Nanobody replacements against a sorghum glutaredoxin domain

The starting design is a nanobody modelled against a helical face of a glutaredoxin domain-containing protein from Sorghum bicolor. Nothing here rests on measurement: structures and outcomes alike are predictions.

Target: MDRMAKLASERAVVVFTASNCSMGDVVASLLNSLGVNAAVHDLDRDPRGQEMERELASRLGAGAGGRGSPAVPAVFVGGHLVGGTSRVMALHLAGELVPMLKSAGALWL

Starting design: QVQLQESGGGLVQPGGSLRLSCAASGSTDSIEFMGWYRQPPGKQREWVATIAGGVLPIYADSVKGRFAISRDNAKNTVYLQMNDLKPEDTAVYYCNAKEGDDESWGQGTQVTVSS

The predicted pose of the binder on its target:
């Protein structure tokens, strides 16, 4: 079992980010305002961080054709990759994020 | 390509208010996030507030309840209303716009909160 899958499954909501990634702070603040204390994992402080960053870039397709595109922040809910900042915000504006968080046990009724 | 111009900074006493403006021009149709960052004297630039999709405001803990971000779609302008200002809010405030991986910054506007 790879390290990223293990970390992503240990909490209802996990955000992979980097210490200089302000969009990670934005996403964490949104989740906090919804009542979710996400587990935040800084890839630049992890010895396997570069490996995980490459895997995230591959899974998100965010690096296709893009140069220097960061793979963070990456949000996992219930052990499943939801996406980066744009996807999470789109889900929230569509009214889909809160039901997803409830289904994963991250929010109380 | 997006060009950003901040305005509205100045000197204000503690407890006072200022409204910052950030006018966006150029290829603005696809901007996903606009926001404000600040750099206090001798410190790193820090995130202040973001408006996502032009409608969803998100704030750093240090400014919640005191600052309000908003957007005027007709003018492609984002505002930061800053109330109950404190000396620790003293910084150069930068406007930022993001579209996918593209990022644009303004040149900054000085806010000084001094008794």
């Amino acid at each position: 079992m790879d390290r990223m899958a293990k970390l992503a499954s240990e909490r209802a909501v996990v955000v992979f980010t980097a210490s200089n990634c302000s969009m990670g702070d934005v996403v964490a603040s949104l989740l906090n305002s919804l009542g979710v204390n996400a587990a935040v994992h800084d890839l630049d402080r992890d010895p396997r961080g570069q490996e995980m960053e490459r895997e995230l870039a591959s899974r998100l397709g965010a690096g296709a054709g893009g140069r220097g595109s960061p793979a963070v922040p990456a949000v996992f809910v219930g052990g499943h990759l939801v996406g980066g900042t744009s996807r999470v915000m789109a889900l929230h504006l569509a009214g889909e994020l809160v039901p997803m968080l409830k289904s994963a046990g991250a929010l109380w009724l | 390509q997006v060009q950003l111009q901040e305005s509205g900074g100045g000197l204000v006493q503690p407890g006072g208010s200022l409204r910052l403006s950030c006018a966006a021009s150029g290829s603005t149709d696809s901007i996903e996030f606009m926001g404000w960052y600040r750099q206090p004297p001798g410190k790193q630039r820090e995130w202040v507030a973001t408006i996502a999709g032009g409608v969803l405001p998100i704030y750093a803990d240090s400014v919640k309840g005191r600052f309000a971000i908003s957007r005027d779609n007709a003018k492609n302008t984002v505002y930061l209303q800053m109330n109950d200002l404190k000396p620790e809010d003293t910084a150069v405030y930068y406007c930022n716009a993001k579209e996918g991986d593209d990022e644009s910054w303004g040149q900054g506007t000085q806010v000084t909160v001094s008794s």

Numbering is sequential along each chain, with no antibody scheme. In CDR1, F33 rests on target M23, T85, S86 and M89, and E32 hydrogen-bonds to target S86. CDR2 covers a largely nonpolar patch, with I58 against target V26, S29, L30 and M89. Framework Y37 and W47 lie along target S22, D25, V26 and S29, while K98 in CDR3 meets target M23. Each step is compared with the reference, the best design so far, and replacements always refer to the nanobody.

1. What is the predicted verdict on F33->L/I58->V/D101->R? Strongly detrimental. No reliable pose emerges. F33 and I58 both pack against target M89 and its surroundings, so shrinking them together may hollow out the interface. The effect of arginine at CDR3 position 101 cannot be separated from theirs.

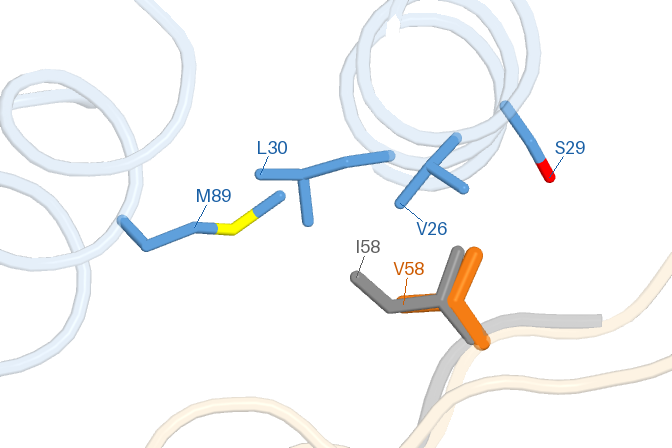
I58->V, laid onto the earlier design's pose, near target V26, S29, L30 and M89, with the old side chain gray, the new one orange and target residues blue. Only one of the repeated predictions is pictured each time, with dashes for its possible hydrogen bonds; the text goes by what most predictions agree on, which may be fewer bonds.

2. How does T50->S/L56->E/I58->Y affect predicted binding? Very unfavourably, and the pose becomes uncertain. These CDR2 replacements remove a methyl group from the residue on target V26, put a charge where leucine meets target H92 and L93, and bring a bulky ring to position 58. Any could disturb the nonpolar fit.

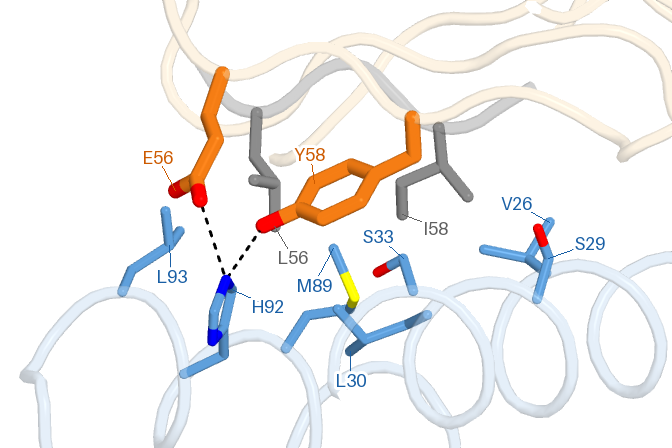
I58->Y and L56->E near target V26, L30, M89, H92 and L93.

3. Does L56->Y/K98->S/D101->S raise, lower or preserve predicted binding? It lowers it. Y56 adds packing on target L30 and M89 and a hydrogen bond to target H92, and S101 settles against target P70. However, the short S98 only grazes target M23, and I58 leaves target V26. These losses may outweigh the gains.

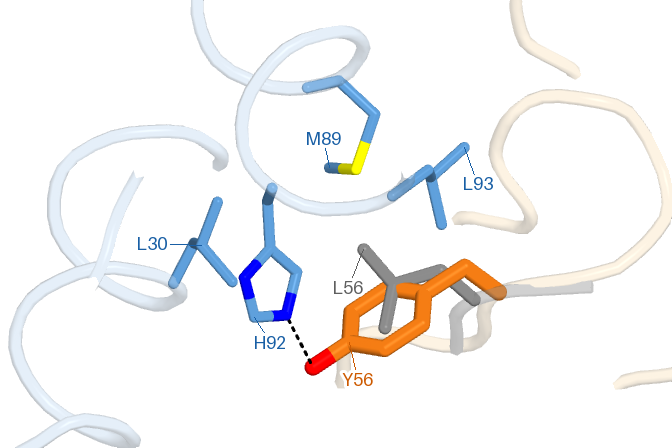
L56->Y with target L30, M89, H92 and L93.

4. Is P57->M/D101->S expected to harm or help the complex? To harm it. D101 only brushes target S69 and P70, whereas S101 hydrogen-bonds to the backbone of target G68. Neither residue at 57 makes lasting contact, but A52 comes away from target M89, so proline may help hold CDR2 in shape.

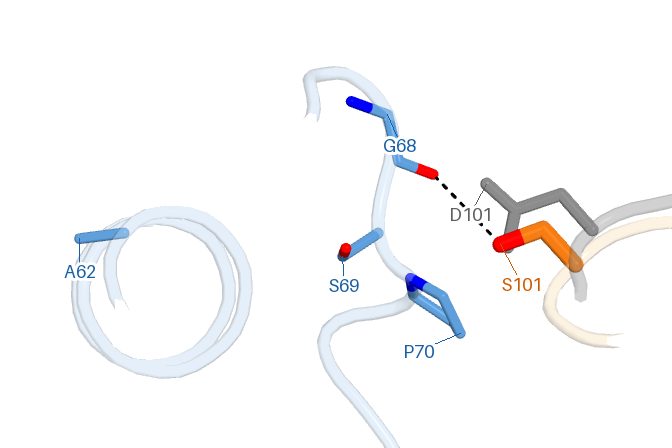
D101->S beside target G68, S69 and P70.

5. Is predicted binding better after F33->L/D102->H? No, it is far worse, with no dependable pose. D102 has no stable contact to lose, which casts suspicion on F33: leucine may be unable to cover target M23, T85, S86 and M89 as the flat ring does. An indirect effect of H102 remains possible.

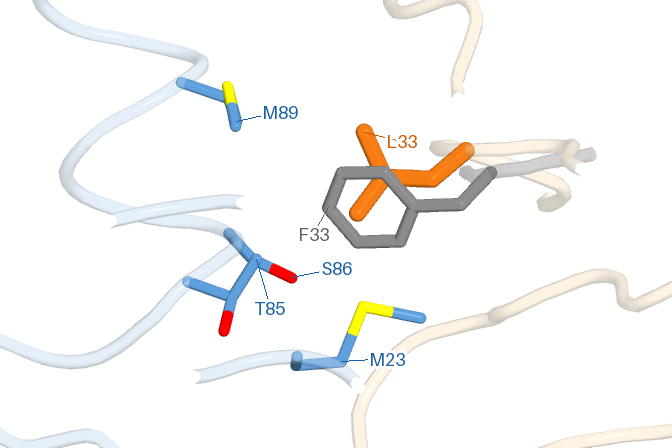
F33->L among target M23, T85, S86 and M89.

6. What is the computed verdict on K98->F/D101->Y/D102->H? Strongly detrimental. The nanobody has no convincing placement. CDR3 trades charged side chains, including the flexible lysine on target M23, for rings that may crowd the interface or reshape the loop.

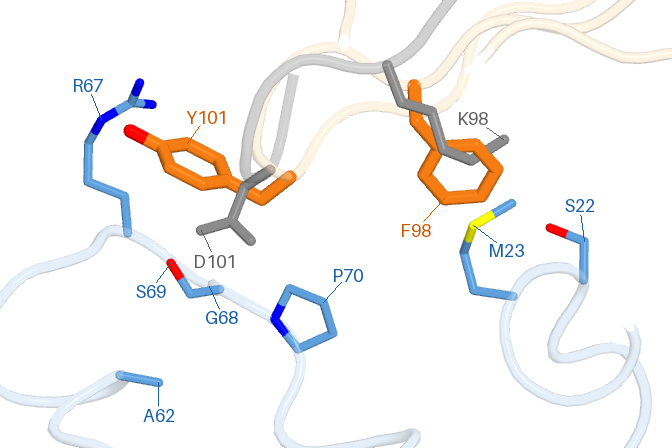
D101->Y and K98->F near target S22, M23 and R67 to P70.

7. What effect does F33->L/D101->Y have on modelled binding? A very unfavourable one, again without a trustworthy pose. Leucine removes the ring lying on target M23 and M89, and tyrosine adds bulk where aspartate skims the target loop. Each has appeared in an earlier poor variant, so neither can be singled out.

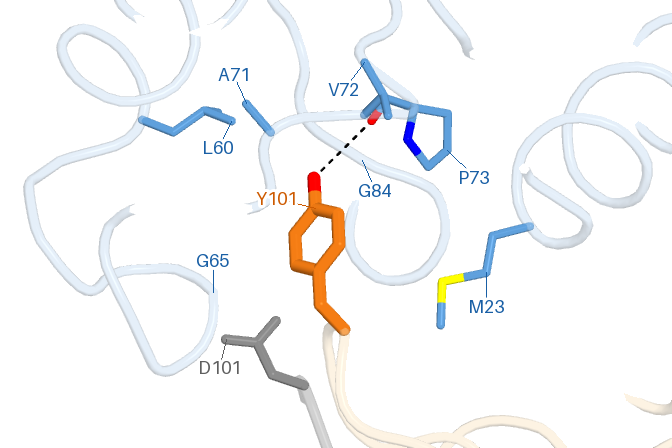
D101->Y with target M23, L60, G65, A71, V72 and P73.

8. Does A52->V/D101->R raise, lower or preserve computed binding? It raises it. V52 keeps alanine's contact with target M89 using a larger nonpolar group. R101 packs along target G68, S69 and P70 and hydrogen-bonds to the backbone of G68 and S69. Arginine's reach and hydrogen-bond donors plausibly suit this loop, though valine may share the credit. Both enter the reference.

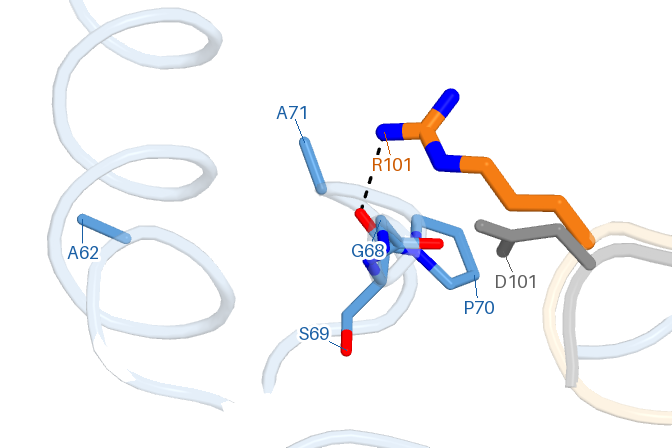
D101->R beside target G68, S69, P70 and A71.

9. Is K98->Q/E99->Q predicted to be harmful or helpful? Very harmful. Q98 stays on target M23 and adds a hydrogen bond to target S22, while position 99 remains out of steady contact. Nanobody E103 and W105 also reach target S22, and Y37 switches its hydrogen bond to that residue's backbone. Meanwhile W47 loses target D25 and T50 loses target V26, suggesting a costly shift in seating.

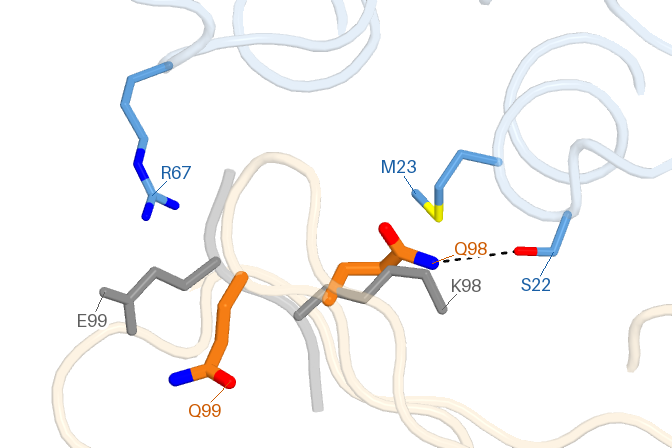
K98->Q and E99->Q near target S22, M23 and R67.

10. Is binding expected to be better after R101->Y/D102->G? No, it is much worse, and the pose is unresolved. Tyrosine probably cannot reproduce arginine's bonds to the backbone of target G68 and S69, and glycine may loosen CDR3.

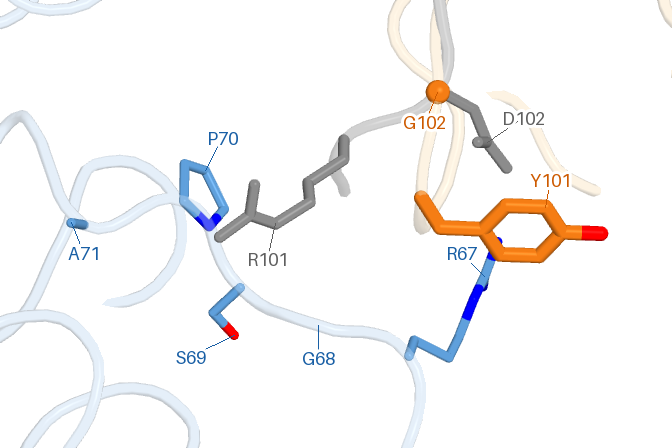
R101->Y and D102->G, laid onto the earlier design's pose, near target R67 to A71.

11. What verdict does the prediction give I58->M/K98->Q/R101->S? Strongly detrimental. No credible pose is found. Methionine keeps position 58 nonpolar and glutamine removes the charge beside target M23, while serine is much shorter than the arginine spanning target G68 to P70. Losing that span is a plausible cause, but it is not isolated.

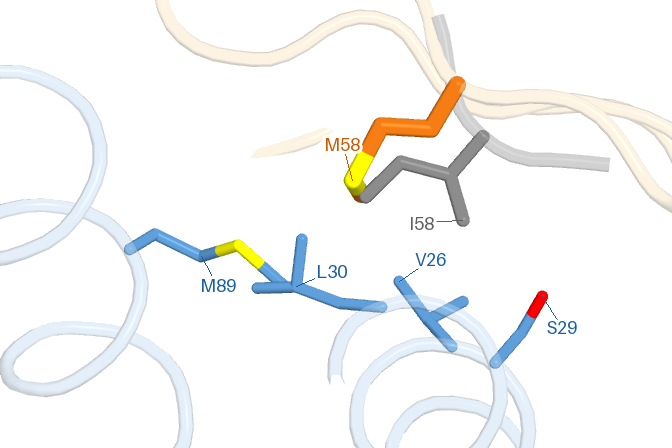
I58->M near target V26, S29, L30 and M89.

12. How does S30->D/G53->F affect computed binding? Favourably. Neither original residue holds a steady contact. F53 in CDR2 now lies across target S86, M89, A90 and L93, while D30 in CDR1 just reaches target R67. Covering that largely nonpolar helix surface looks like the main gain, although the pair is tested together. Both join the reference, in which E99 also forms a salt bridge with target R67.

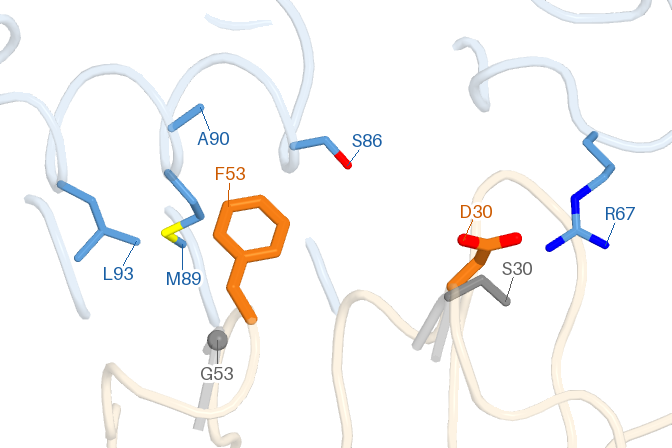
G53->F and S30->D with target R67, S86, M89, A90 and L93.

13. Does K98->W/R101->V raise, lower or preserve modelled binding? It lowers it sharply. Tryptophan still meets only target M23. Valine gives up arginine's packing along target G68 to P70 and the main-chain hydrogen bond to G68, leaving a glancing contact. F33 also trades target S86 for M89, and W47 leaves target D25, so the disturbance appears to spread beyond CDR3.

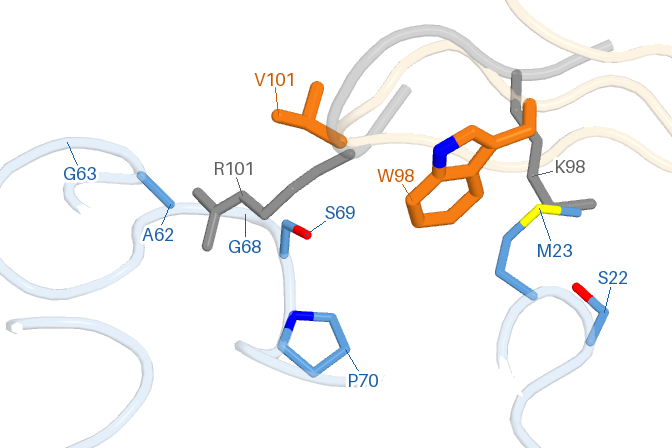
R101->V and K98->W near target S22, M23, G68, S69 and P70.

14. Is I58->V/R101->G harmful or helpful to the modelled complex? Very harmful. The shorter V58 retains target V26 and S29 but no longer reaches M89. G101 has no lasting hold on the target loop. Both replacements remove contact, and both may contribute.

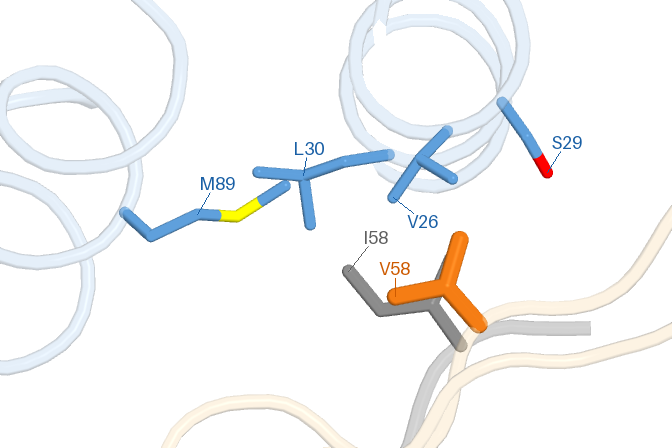
I58->V with target V26, S29, L30 and M89.

15. Is computed binding better after L56->I/E99->S? No, it is far worse. I56 still touches target L93, but nanobody F53 loses that contact, perhaps because the branched isoleucine fits differently. S99 gives up both the packing and the salt bridge that glutamate makes with target R67.

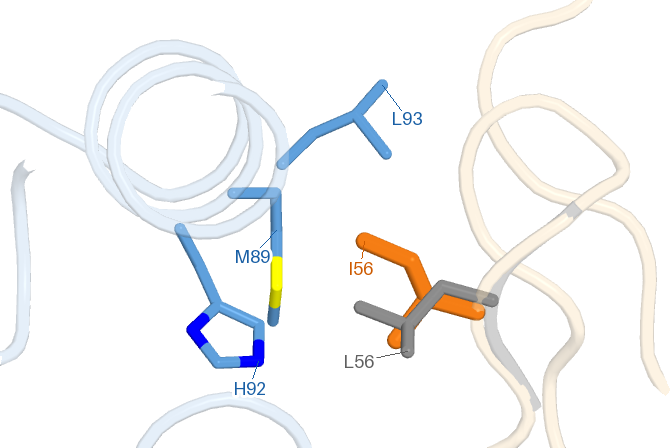
L56->I near target M89, H92 and L93.

16. What is the predicted verdict on E32->R/R101->E? Strongly detrimental. R32 loses glutamate's hydrogen bond to target S86. E101 keeps only target P70, and its carboxylate may be a poor match for the loop's backbone carbonyls. I58 also slips off target V26, and a new bond from E103 to target S22 apparently cannot compensate.

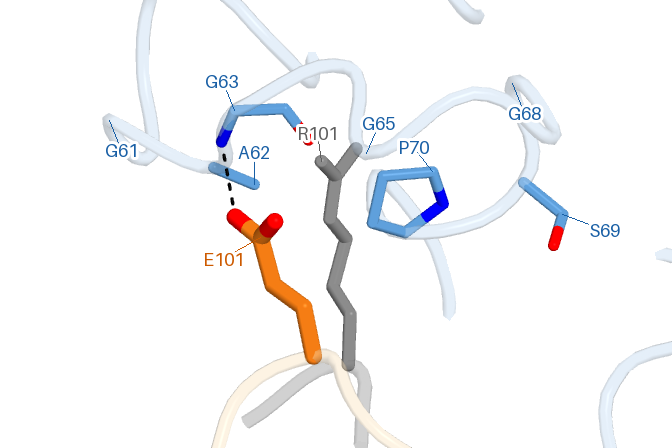
R101->E near target G68, S69 and P70.

17. What does E32->Y/R101->T do to predicted binding? It weakens it greatly. Y32 merely brushes target S86, where glutamate forms a hydrogen bond. T101 packs against target S69 and P70 but loses the main-chain bond to G68. K98 gains a bond to target S22, which seems too little to offset these losses.

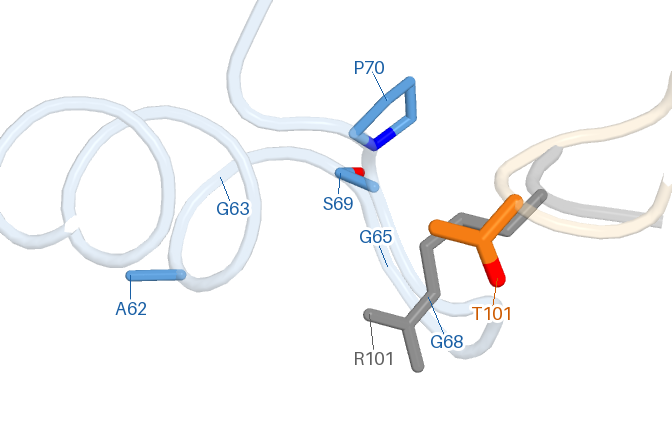
R101->T beside target G68, S69 and P70.

18. Does I58->M/K98->Q/E99->Q raise, lower or preserve predicted binding? It raises it, and all are kept. Flexible M58 adds target L30 to the V26, S29 and M89 that isoleucine touches in the reference. Q98 stays on target M23. Q99 loses the salt bridge to target R67 but still packs there, and D30 now packs there too. Y59 loses its backbone bond to target S29. The same glutamines fare badly in step 9, so M58 or the intervening D30 and F53 may make the difference.

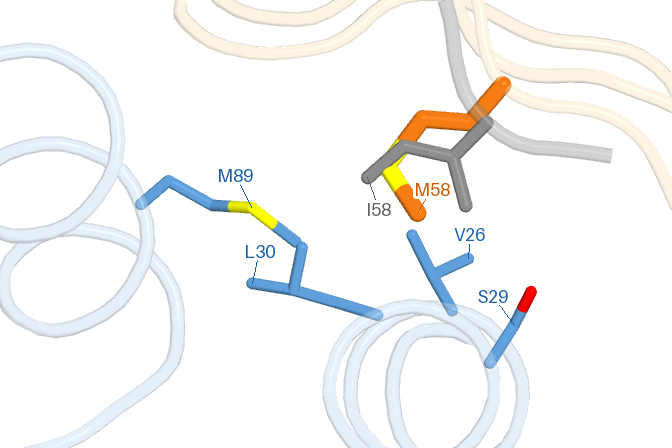
I58->M with target V26, S29, L30 and M89.

The step 18 design is the best overall, predicted to bind far better than the start and with a confident interface. It carries S30->D/A52->V/G53->F/I58->M/K98->Q/E99->Q/D101->R.

Final design: QVQLQESGGGLVQPGGSLRLSCAASGSTDDIEFMGWYRQPPGKQREWVATIVFGVLPMYADSVKGRFAISRDNAKNTVYLQMNDLKPEDTAVYYCNAQQGRDESWGQGTQVTVSS

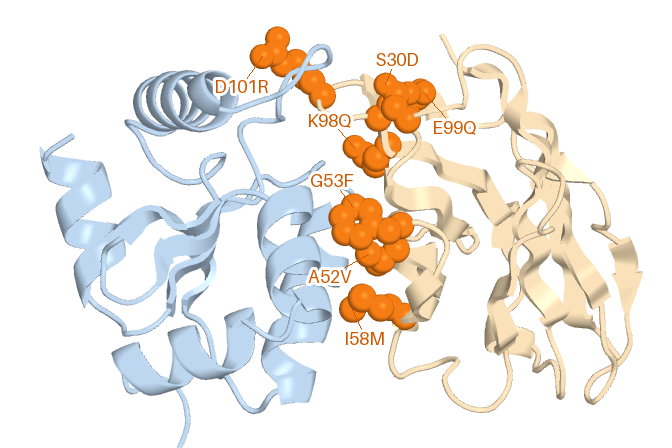
The whole final complex, with the target pale blue, the nanobody pale orange and side chains that differ from the start as orange spheres.

The predictions favour broad nonpolar cover around target M89: aromatic rings at nanobody positions 33 and 53, valine at 52, leucine at 56 against target L93, and methionine at 58 reaching target V26 and L30. Framework W47 covers target D25, V26 and S29.

Around this patch they favour polar partners. Arginine at 101 follows the target loop from R67 to P70, aspartates at 30 and 102 form salt bridges with target R67, and Q99 packs against it. E32 hydrogen-bonds to target S86, Y37 and E103 bond to target S22, and Q98 rests on target M23.

They disfavour variants that shrink 33 or 58, put a ring or serine at 98, or replace E32, D102 or R101. Because replacements always come in groups, these preferences are inferences, and step 18 shows that a replacement from a poor combination can still belong in a better one.